Designing a minibinder against a RICIN domain-containing protein

The starting design is a 64-residue minibinder with three helices, set against a RICIN domain-containing protein from Lentzea, possibly a single domain of it. The effects on binding described here, like the structures, are inferred by computation and have not been measured.

Target sequence: MEIDLGFRLVNWNSTKCALARGGADNTPIVQYTCLAYQDQRWNLAAKGGGKFQIYNMNSGKCLLVRGSANEAPVVQFTCLDYADQYWEIIPYTPAVYFWLRNVNSGKCLLVRGNNDNAQLVQTECAGYPDQAWAQLAPS

Starting design: QIYNHFLVDFYSTDEIKDLIRYLKKMIEALSKDDDSSNEKRIKIAKELIKDYKEILRERERLAQ

The predicted pose of the binder on its target:
Amino acid sequence: MEIDLGFRLVNWNSTKCALARGGADNTPIVQYTCLAYQDQRWNLAAKGGGKFQIYNMNSGKCLLVRGSANEAPVVQFTCLDYADQYWEIIPYTPAVYFWLRNVNSGKCLLVRGNNDNAQLVQTECAGYPDQAWAQLAPS
Amino acid sequence: QIYNHFLVDFYSTDEIKDLIRYLKKMIEALSKDDDSSNEKRIKIAKELIKDYKEILRERERLAQ
Repeated sequence: MEIDLGFRLVNWNSTKCALARGGADNTPIVQYTCLAYQDQRWNLAAKGGGKFQIYNMNSGKCLLVRGSANEAPVVQFTCLDYADQYWEIIPYTPAVYFWLRNVNSGKCLLVRGNNDNAQLVQTECAGYPDQAWAQLAPS
Repeated sequence: QIYNHFLVDFYSTDEIKDLIRYLKKMIEALSKDDDSSNEKRIKIAKELIKDYKEILRERERLAQ
């Protein structure tokens, strides 16, 4: 029996990892120094058609962003069958990094700057380093 | 330690080999730049190379 420990999501620009502190609905997703903590571990639930939910291994809750506004905050919420919780993973060829595009808004996950606890938001997909993420081992 | 390598679904074995070559070139370029933040980027790139080499080894085992 193999246990899936998930993965961490590291931002290319900041070199920091996405996390959600605690288990509450609407907890903002932030970046923090990459550490081997359960709240920095994520996993995928395939929804078909190249779409995925991305859930936090500590809380069991899904990444979402409500609405289509630039800078709308990315939060966690109970995993439900809604497009604002669905993401597309768009790899750069032949690059190692990828965009994470929200199905509802068509916009990309990013975090601005290098500060611990900066909130993740969405904005138009534009190939900038702060929109580029890589998958790291859980530890 | 086992985790979900979702990139496996996007890349052939030859493409993963190309990504490893790309990462090695990126490490070389970052090492020439005197920017201290590149140390963390180099560390991440080395971790990715390690992960991709494990994927290649697992594919070789499964192909037998």

The binder's opening loop runs along both ends of the target chain, with its Y3 against target A137 and P138. On helix 1, binder F6 sits among target F7, L44, I89 and F98. Helix 2 lays L19, Y22 and L23 over the target loop containing V96. From helix 3, R41 meets target W12, N13 and T15, while I44 touches target V10, T15 and L136.

Each trial mutates the current lead, the best design so far, and is compared with it.

Trial 1. Changing F to Q at position 6, Y to K at position 11 and D to T at position 51 is expected to reduce affinity. The variant has no reliable placement on the target. Binder F6 occupies a hydrophobic patch, and Y11 touches target P91 and hydrogen-bonds to the A95 backbone, whereas D51 only grazes target A137. Replacing both rings with flexible polar chains plausibly costs the most. The starting design remains the current lead.

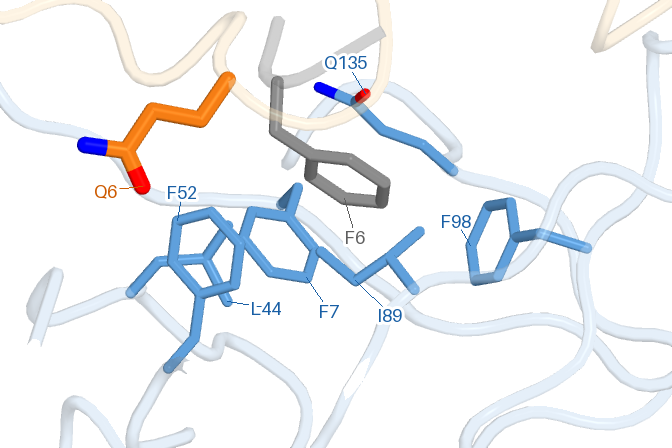
F to Q at binder position 6 near target F7, L44, I89 and F98, with the old side chain gray, the new one orange and target residues blue. Each close-up shows one of several predicted models, with close polar atoms joined by dashes; a bond that most other predictions lack is treated as absent in the text.

Trial 2. Y to H at position 3, F to M at position 10 and Y to W at position 22 are together disfavored by the calculation and dropped. The original rings rest on target A137 and P138, on I89, and on V96, respectively. The smaller, more polar histidine may cover its nonpolar site less well, but the variant's position is too uncertain to single out a cause.

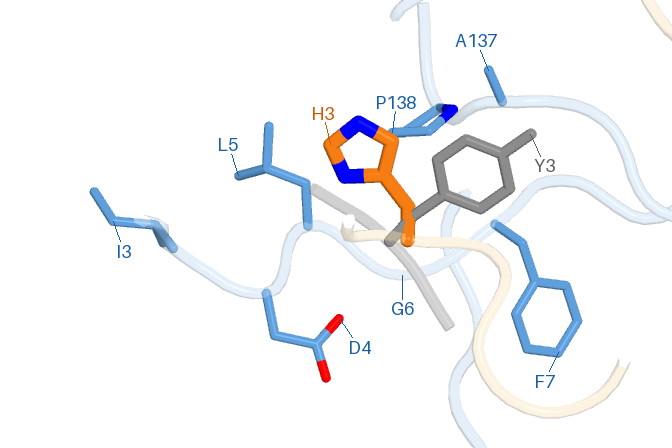
Y to H at binder position 3, beside target A137 and P138.

Trial 3. With N to S at position 4, F to Y at position 6 and A to H at position 45, predicted affinity is higher. Binder A45 has no lasting contact, but H45 reaches far enough to hydrogen-bond to target Y97. Elsewhere the interface thins: S4 lacks the asparagine's hydrogen bonds to target D4, N43 and Q135, and Y6 keeps only target F7 from the old patch. The new bond may outweigh these losses, though it is not tested alone. This variant becomes the current lead.

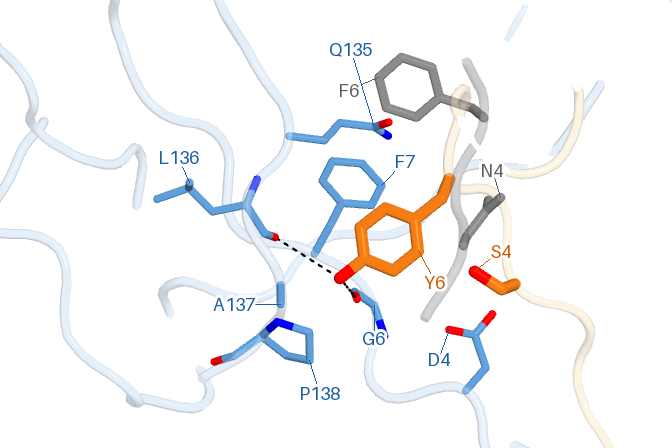
F to Y at binder position 6 and N to S at position 4, near target D4, F7 and Q135.

Trial 4. Y to R at position 3 with L to T at position 7 gives what is expected to be a weaker binder, and neither is kept. In the current lead, Y3 only brushes target D4, while L7 lies against target I89, F98 and Q135. No dependable pose emerges for the variant. Threonine is shorter and more polar than leucine, so it probably fills that hydrophobic site poorly.

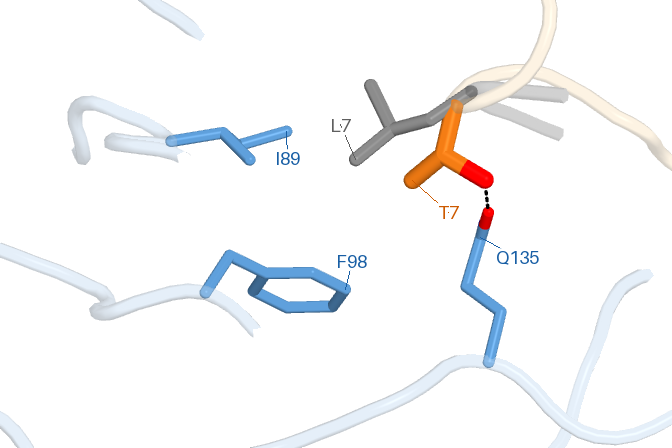
L to T at binder position 7, near target I89, F98 and Q135.

Trial 5. The calculation disfavors L to I at position 19 combined with R to S at position 41, and both are discarded. Binder L19 touches target P94 and V96, while R41 lies along target W12 and T15 and hydrogen-bonds to N13. The new contacts cannot be established. Serine has little of arginine's reach, making it the likelier cause, although isoleucine's branching could also matter.

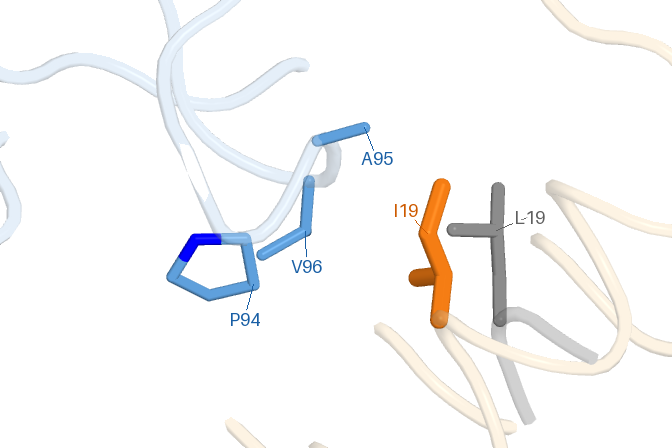
L to I at binder position 19, beside target P94, A95 and V96.

Trial 6. Predicted affinity is lower after Q to S at position 1, L to P at position 23 and H to F at position 45, so the current lead stands. Binder Q1 hardly meets target E2, but L23 touches target V96 and H45 bonds to target Y97. Proline tends to break helices, and phenylalanine cannot make the histidine's hydrogen bond. Either could explain why the variant finds no settled pose.

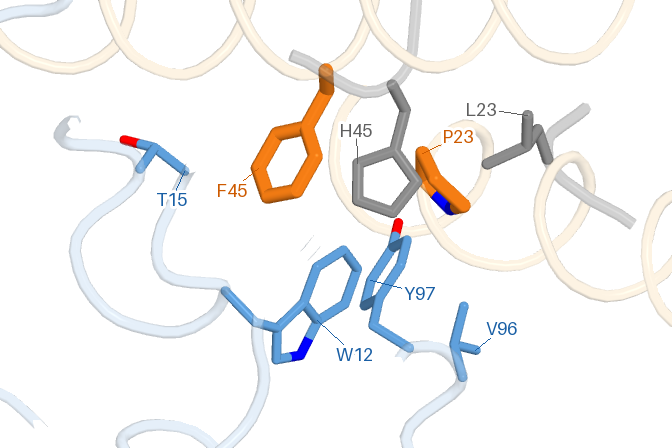
H to F at binder position 45 and L to P at position 23, near target W12, V96 and Y97.

Trial 7. Y to W at position 22 together with R to K at position 41 is expected to enhance affinity, and both are carried forward. The larger ring of W22 retains target P94 and V96 and extends to Y97. Binder K41 gives up the arginine's hydrogen bonds but still lies along target W12, N13 and T15, suggesting that a long chain matters more than those bonds. W22 also appears in trial 2, so its companions or the earlier background may explain that result.

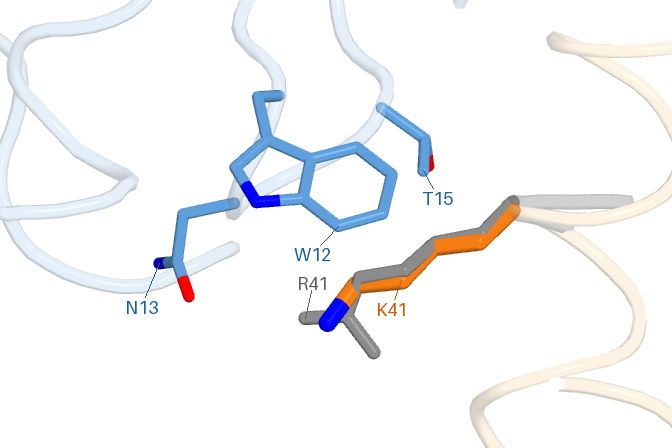
R to K at binder position 41, alongside target W12, N13 and T15.

Trial 8. The set of Y to F at position 3, H to N at position 5 and I to V at position 44 is favored by the calculation and adopted. By now Y3 has no persistent contact, whereas F3 settles on target A137 and P138, a nonpolar surface suited to a plain ring. Binder N5 grazes target Q135 as the histidine does, and V44 keeps target V10 and T15 but loses L136. The recovered contact at position 3 is a plausible, unproven source of the gain.

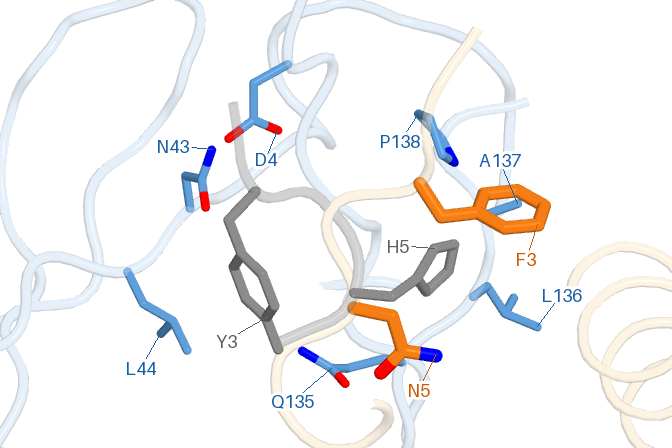
H to N at binder position 5 and Y to F at position 3, near target Q135, A137 and P138.

Trial 9. Mutating I to N at position 2, V to I at position 44 and L to Y at position 48 is expected to reduce affinity sharply, and none is retained. Binder I2 touches target E2, V44 meets target V10 and T15, and L48 rests on target A134 and L136. The variant cannot be placed with confidence. Because earlier leads accommodate I44, suspicion falls more on N2 or on crowding by the bulky Y48.

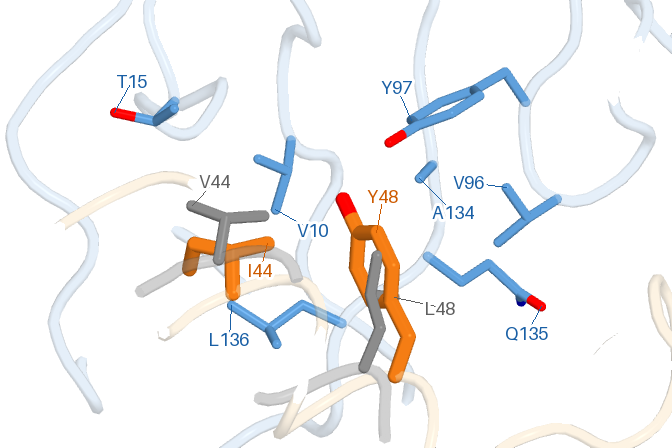
L to Y at binder position 48 and V to I at position 44, near target V10, T15, A134 and L136.

Trial 10. A single mutation, I to R at position 2, is expected to make a stronger binder and joins the current lead. Where isoleucine rests against target E2, arginine makes only glancing contact with target E2, D4 and S139. Meanwhile binder Y6 gains a hydrogen bond to the target G6 backbone, and F3 loses target P138. The gain belongs to R2 and may reflect attraction to the nearby acidic residues, although no salt bridge appears here.

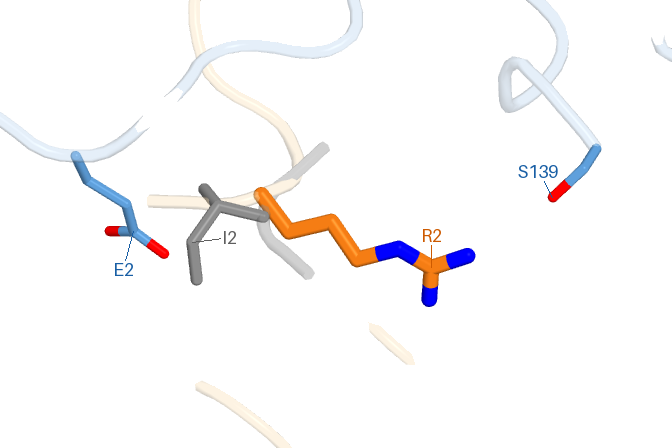
I to R at binder position 2, near target E2 and S139.

Trial 11. Predicted affinity rises with Y to L at position 11, D to G at position 18 and E to M at position 47, and all are kept. Binder E47 only skims target R8 and L136, while M47 presses on L136, a natural partner for a hydrophobic chain. Binder L11 loses the tyrosine's contact with target A95, and position 18 stays off the interface. The opening loop also adjusts: F3 gains target L136 and P138, while N5 lies closer against target Q135 but loses its hydrogen bonds and its contact with target L44. Better coverage of L136 may account for the result.

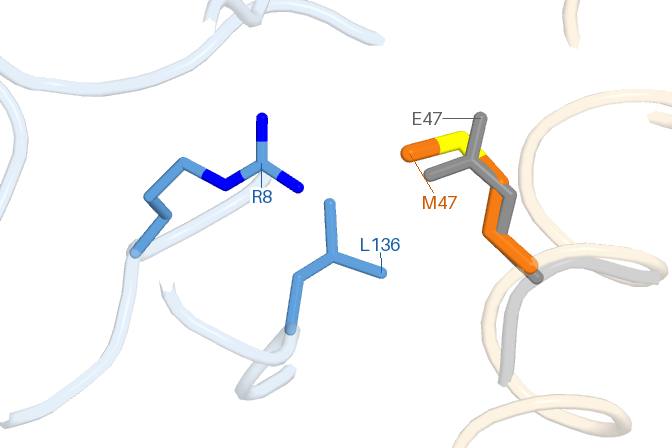
E to M at binder position 47, beside target R8 and L136.

Trial 12. S to T at position 12, L to M at position 30 and S to A at position 31 leave predicted affinity about the same. None of these positions holds a contact with the target before or after, which fits the outcome. The current lead is retained.

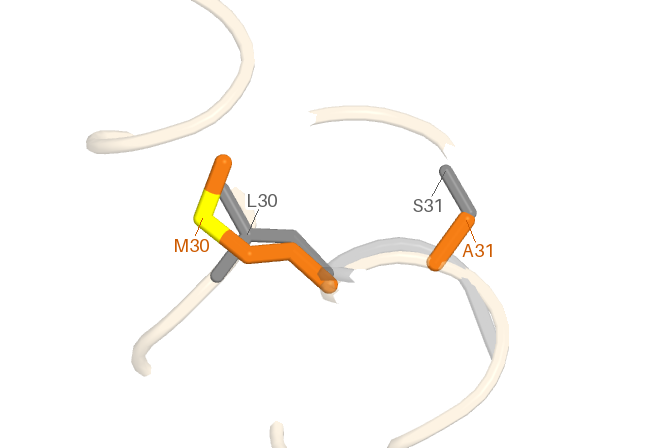
L to M at binder position 30 and S to A at position 31, with no target residue close enough to draw.

Trial 13. The calculation is indifferent to K to R at position 25 with D to P at position 34, and neither is adopted. Both sites stay clear of the target. The first mutation preserves the charge, and the second puts proline in a loop, where it is usually easier to accommodate than in a helix.

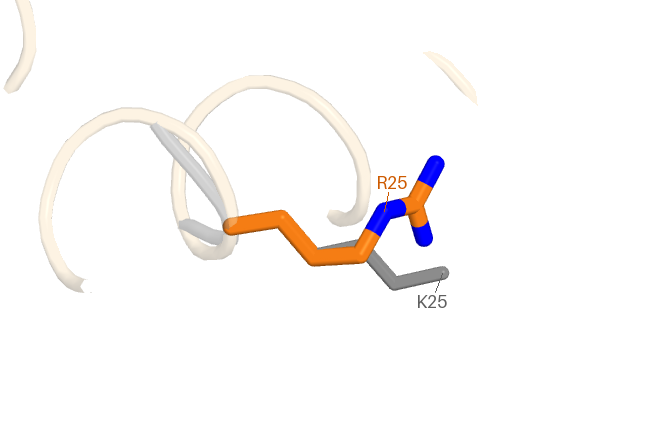
K to R at binder position 25, with no target residue nearby.

Trial 14. L to M at position 30 and D to K at position 33 are expected to have little effect on affinity and are set aside. Binder M30 now brushes target W12, but M26 loses its contact there, and position 33 remains unengaged. Binder R2 also forms a salt bridge with target E2, without a net predicted benefit.

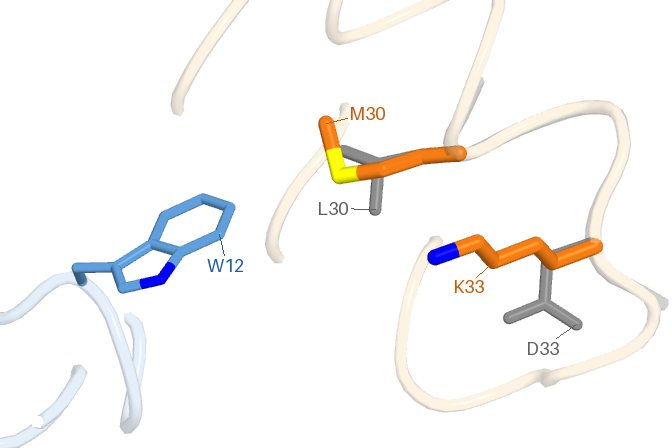
L to M at binder position 30 and D to K at position 33, with target W12.

Trial 15. V to Y at position 44, on its own, is expected to give a much weaker binder and is rejected. Valine fits against target V10 and T15, while the tyrosine variant has no credible pose. Since the site accommodates both valine and isoleucine, the likely problem is a ring too large for the space between helix 3 and the target.

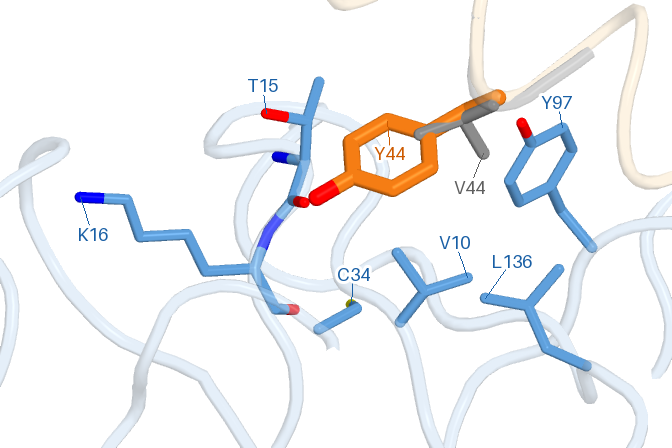
V to Y at binder position 44, laid onto the earlier design's pose near target V10, T15 and L136.

Trial 16. K to R at position 40, K to N at position 41 and L to Y at position 48 are strongly disfavored by the calculation, leaving the current lead in place. The lysines lie on the target's W12 to T15 stretch, and L48 meets target A134 and L136. The variant's placement is unresolved. Shortening position 41 echoes trial 5 and enlarging position 48 echoes trial 9, but neither change is isolated.

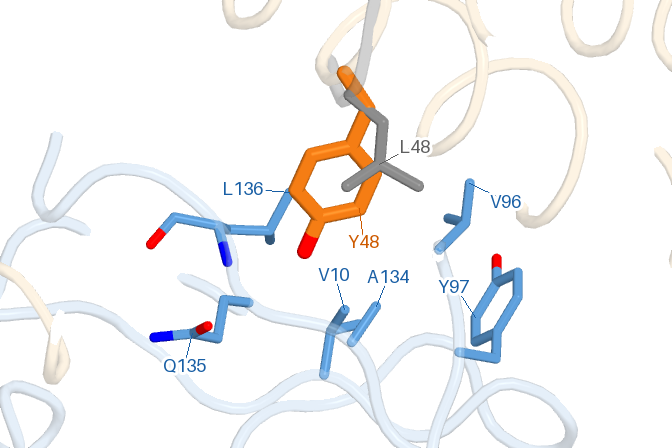
L to Y at binder position 48, laid onto the earlier design's pose near target A134 and L136.

Trial 17. Predicted affinity is essentially unchanged by T to D at position 13, K to R at position 25 and S to K at position 36, so they are not kept. These sites make no lasting target contact in either form. Elsewhere, the salt bridge between binder R2 and target E2 appears again, while H45 loses its contact with target W12.

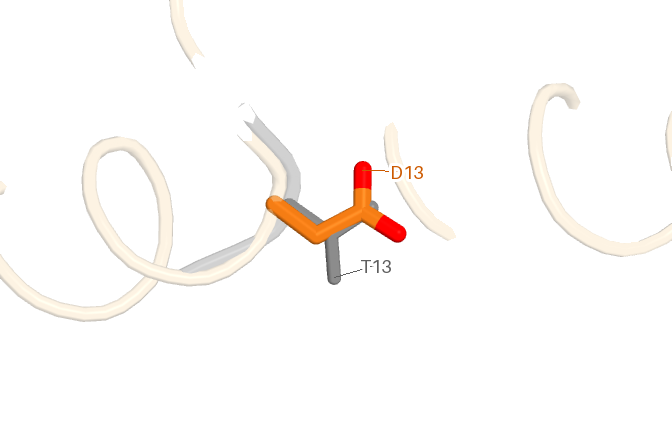
T to D at binder position 13, with no target residue within drawing range.

Trial 18. After N to D at position 5, Y to R at position 6 and L to F at position 23, predicted affinity is far lower, and the variant is dropped. In the current lead, N5 touches target Q135, Y6 nestles among target L44, F52 and I89, and L23 meets target V96. No clear pose survives. Placing a charge in the hydrophobic site of Y6 is a likely cause, consistent with glutamine in trial 1, though D5 and F23 may contribute.

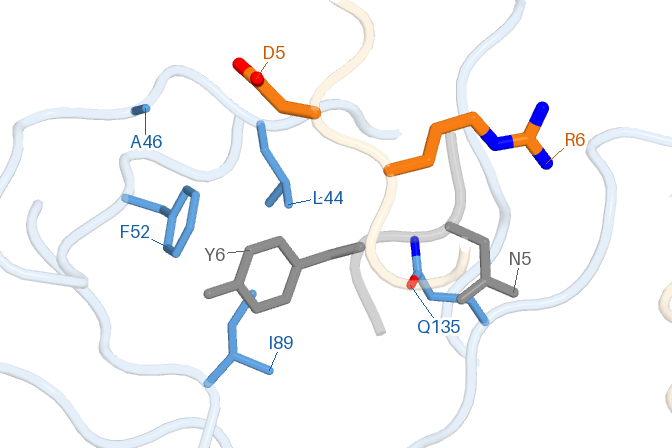
Y to R at binder position 6 and N to D at position 5, laid onto the earlier design's pose near target L44, F52, I89 and Q135.

Trial 19. L to N at position 19 with D to P at position 34 is neither favored nor disfavored by the calculation, and the current lead stays. Binder N19 keeps target V96 and trades the contact with P94 for a hydrogen bond to the A95 backbone, while position 34 stays away from the target. Binder S4 gains a backbone bond to target G6, as F3 loses target L136 and L7 loses target A95. These exchanges seem to balance.

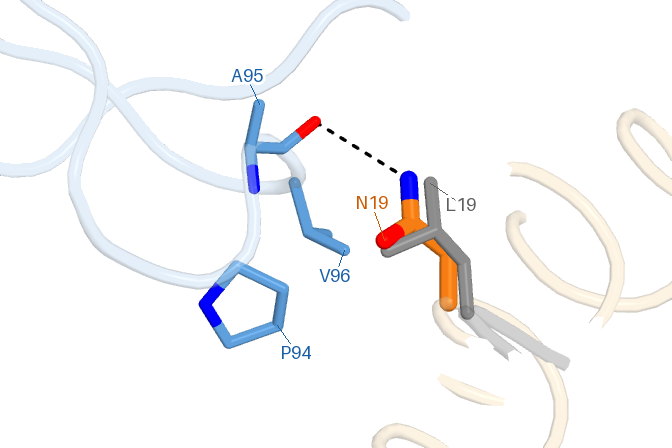
L to N at binder position 19, next to target P94, A95 and V96.

The best design overall is the one from trial 11, which accumulates the mutations of trials 3, 7, 8, 10 and 11. It is expected to be a much stronger binder than the start, and its interface is predicted with confidence.

Final design: QRFSNYLVDFLSTDEIKGLIRWLKKMIEALSKDDDSSNEKKIKVHKMLIKDYKEILRERERLAQ

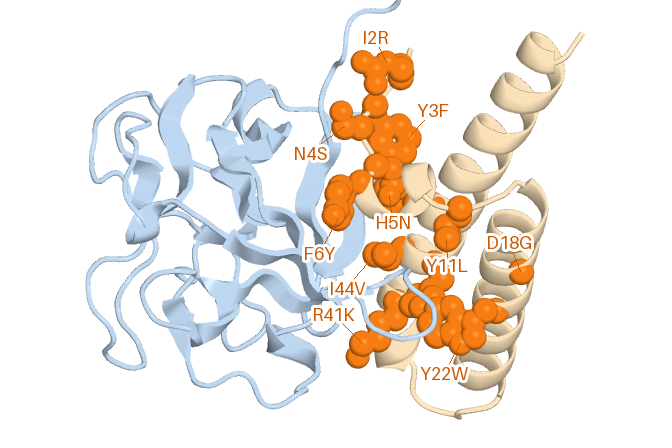
The whole final complex, with the target pale blue, the binder pale orange and side chains that differ from the start as orange spheres.

For this target, the predictions favor covering several nonpolar patches with side chains of well-matched size. Near the binder's N terminus, they favor an aromatic ring at position 6 against target L44, F52 and I89, leucine at 7 against target P91, A95 and F98, and phenylalanine at 3 over target L136 to P138. Arginine at position 2, beside the target's acidic N terminus, is the only gain traced to a single mutation.

On helix 2, the favored design covers the target's P94 to Y97 stretch with L19, W22 and L23, although position 19 also tolerates asparagine. On helix 3, it uses a long chain at 41 along target W12, a compact aliphatic residue at 44 against target V10 and T15, histidine at 45 to bond with target Y97, and M47 and L48 against target L136.

The clearest thing to avoid, by these predictions, is tyrosine at binder position 44. Tyrosine at 48, short polar residues at 41, glutamine or arginine at 6, threonine at 7 and proline at 23 are also suspect, though each is tested only alongside other mutations. Changes confined to positions away from the interface leave predicted affinity about where it is.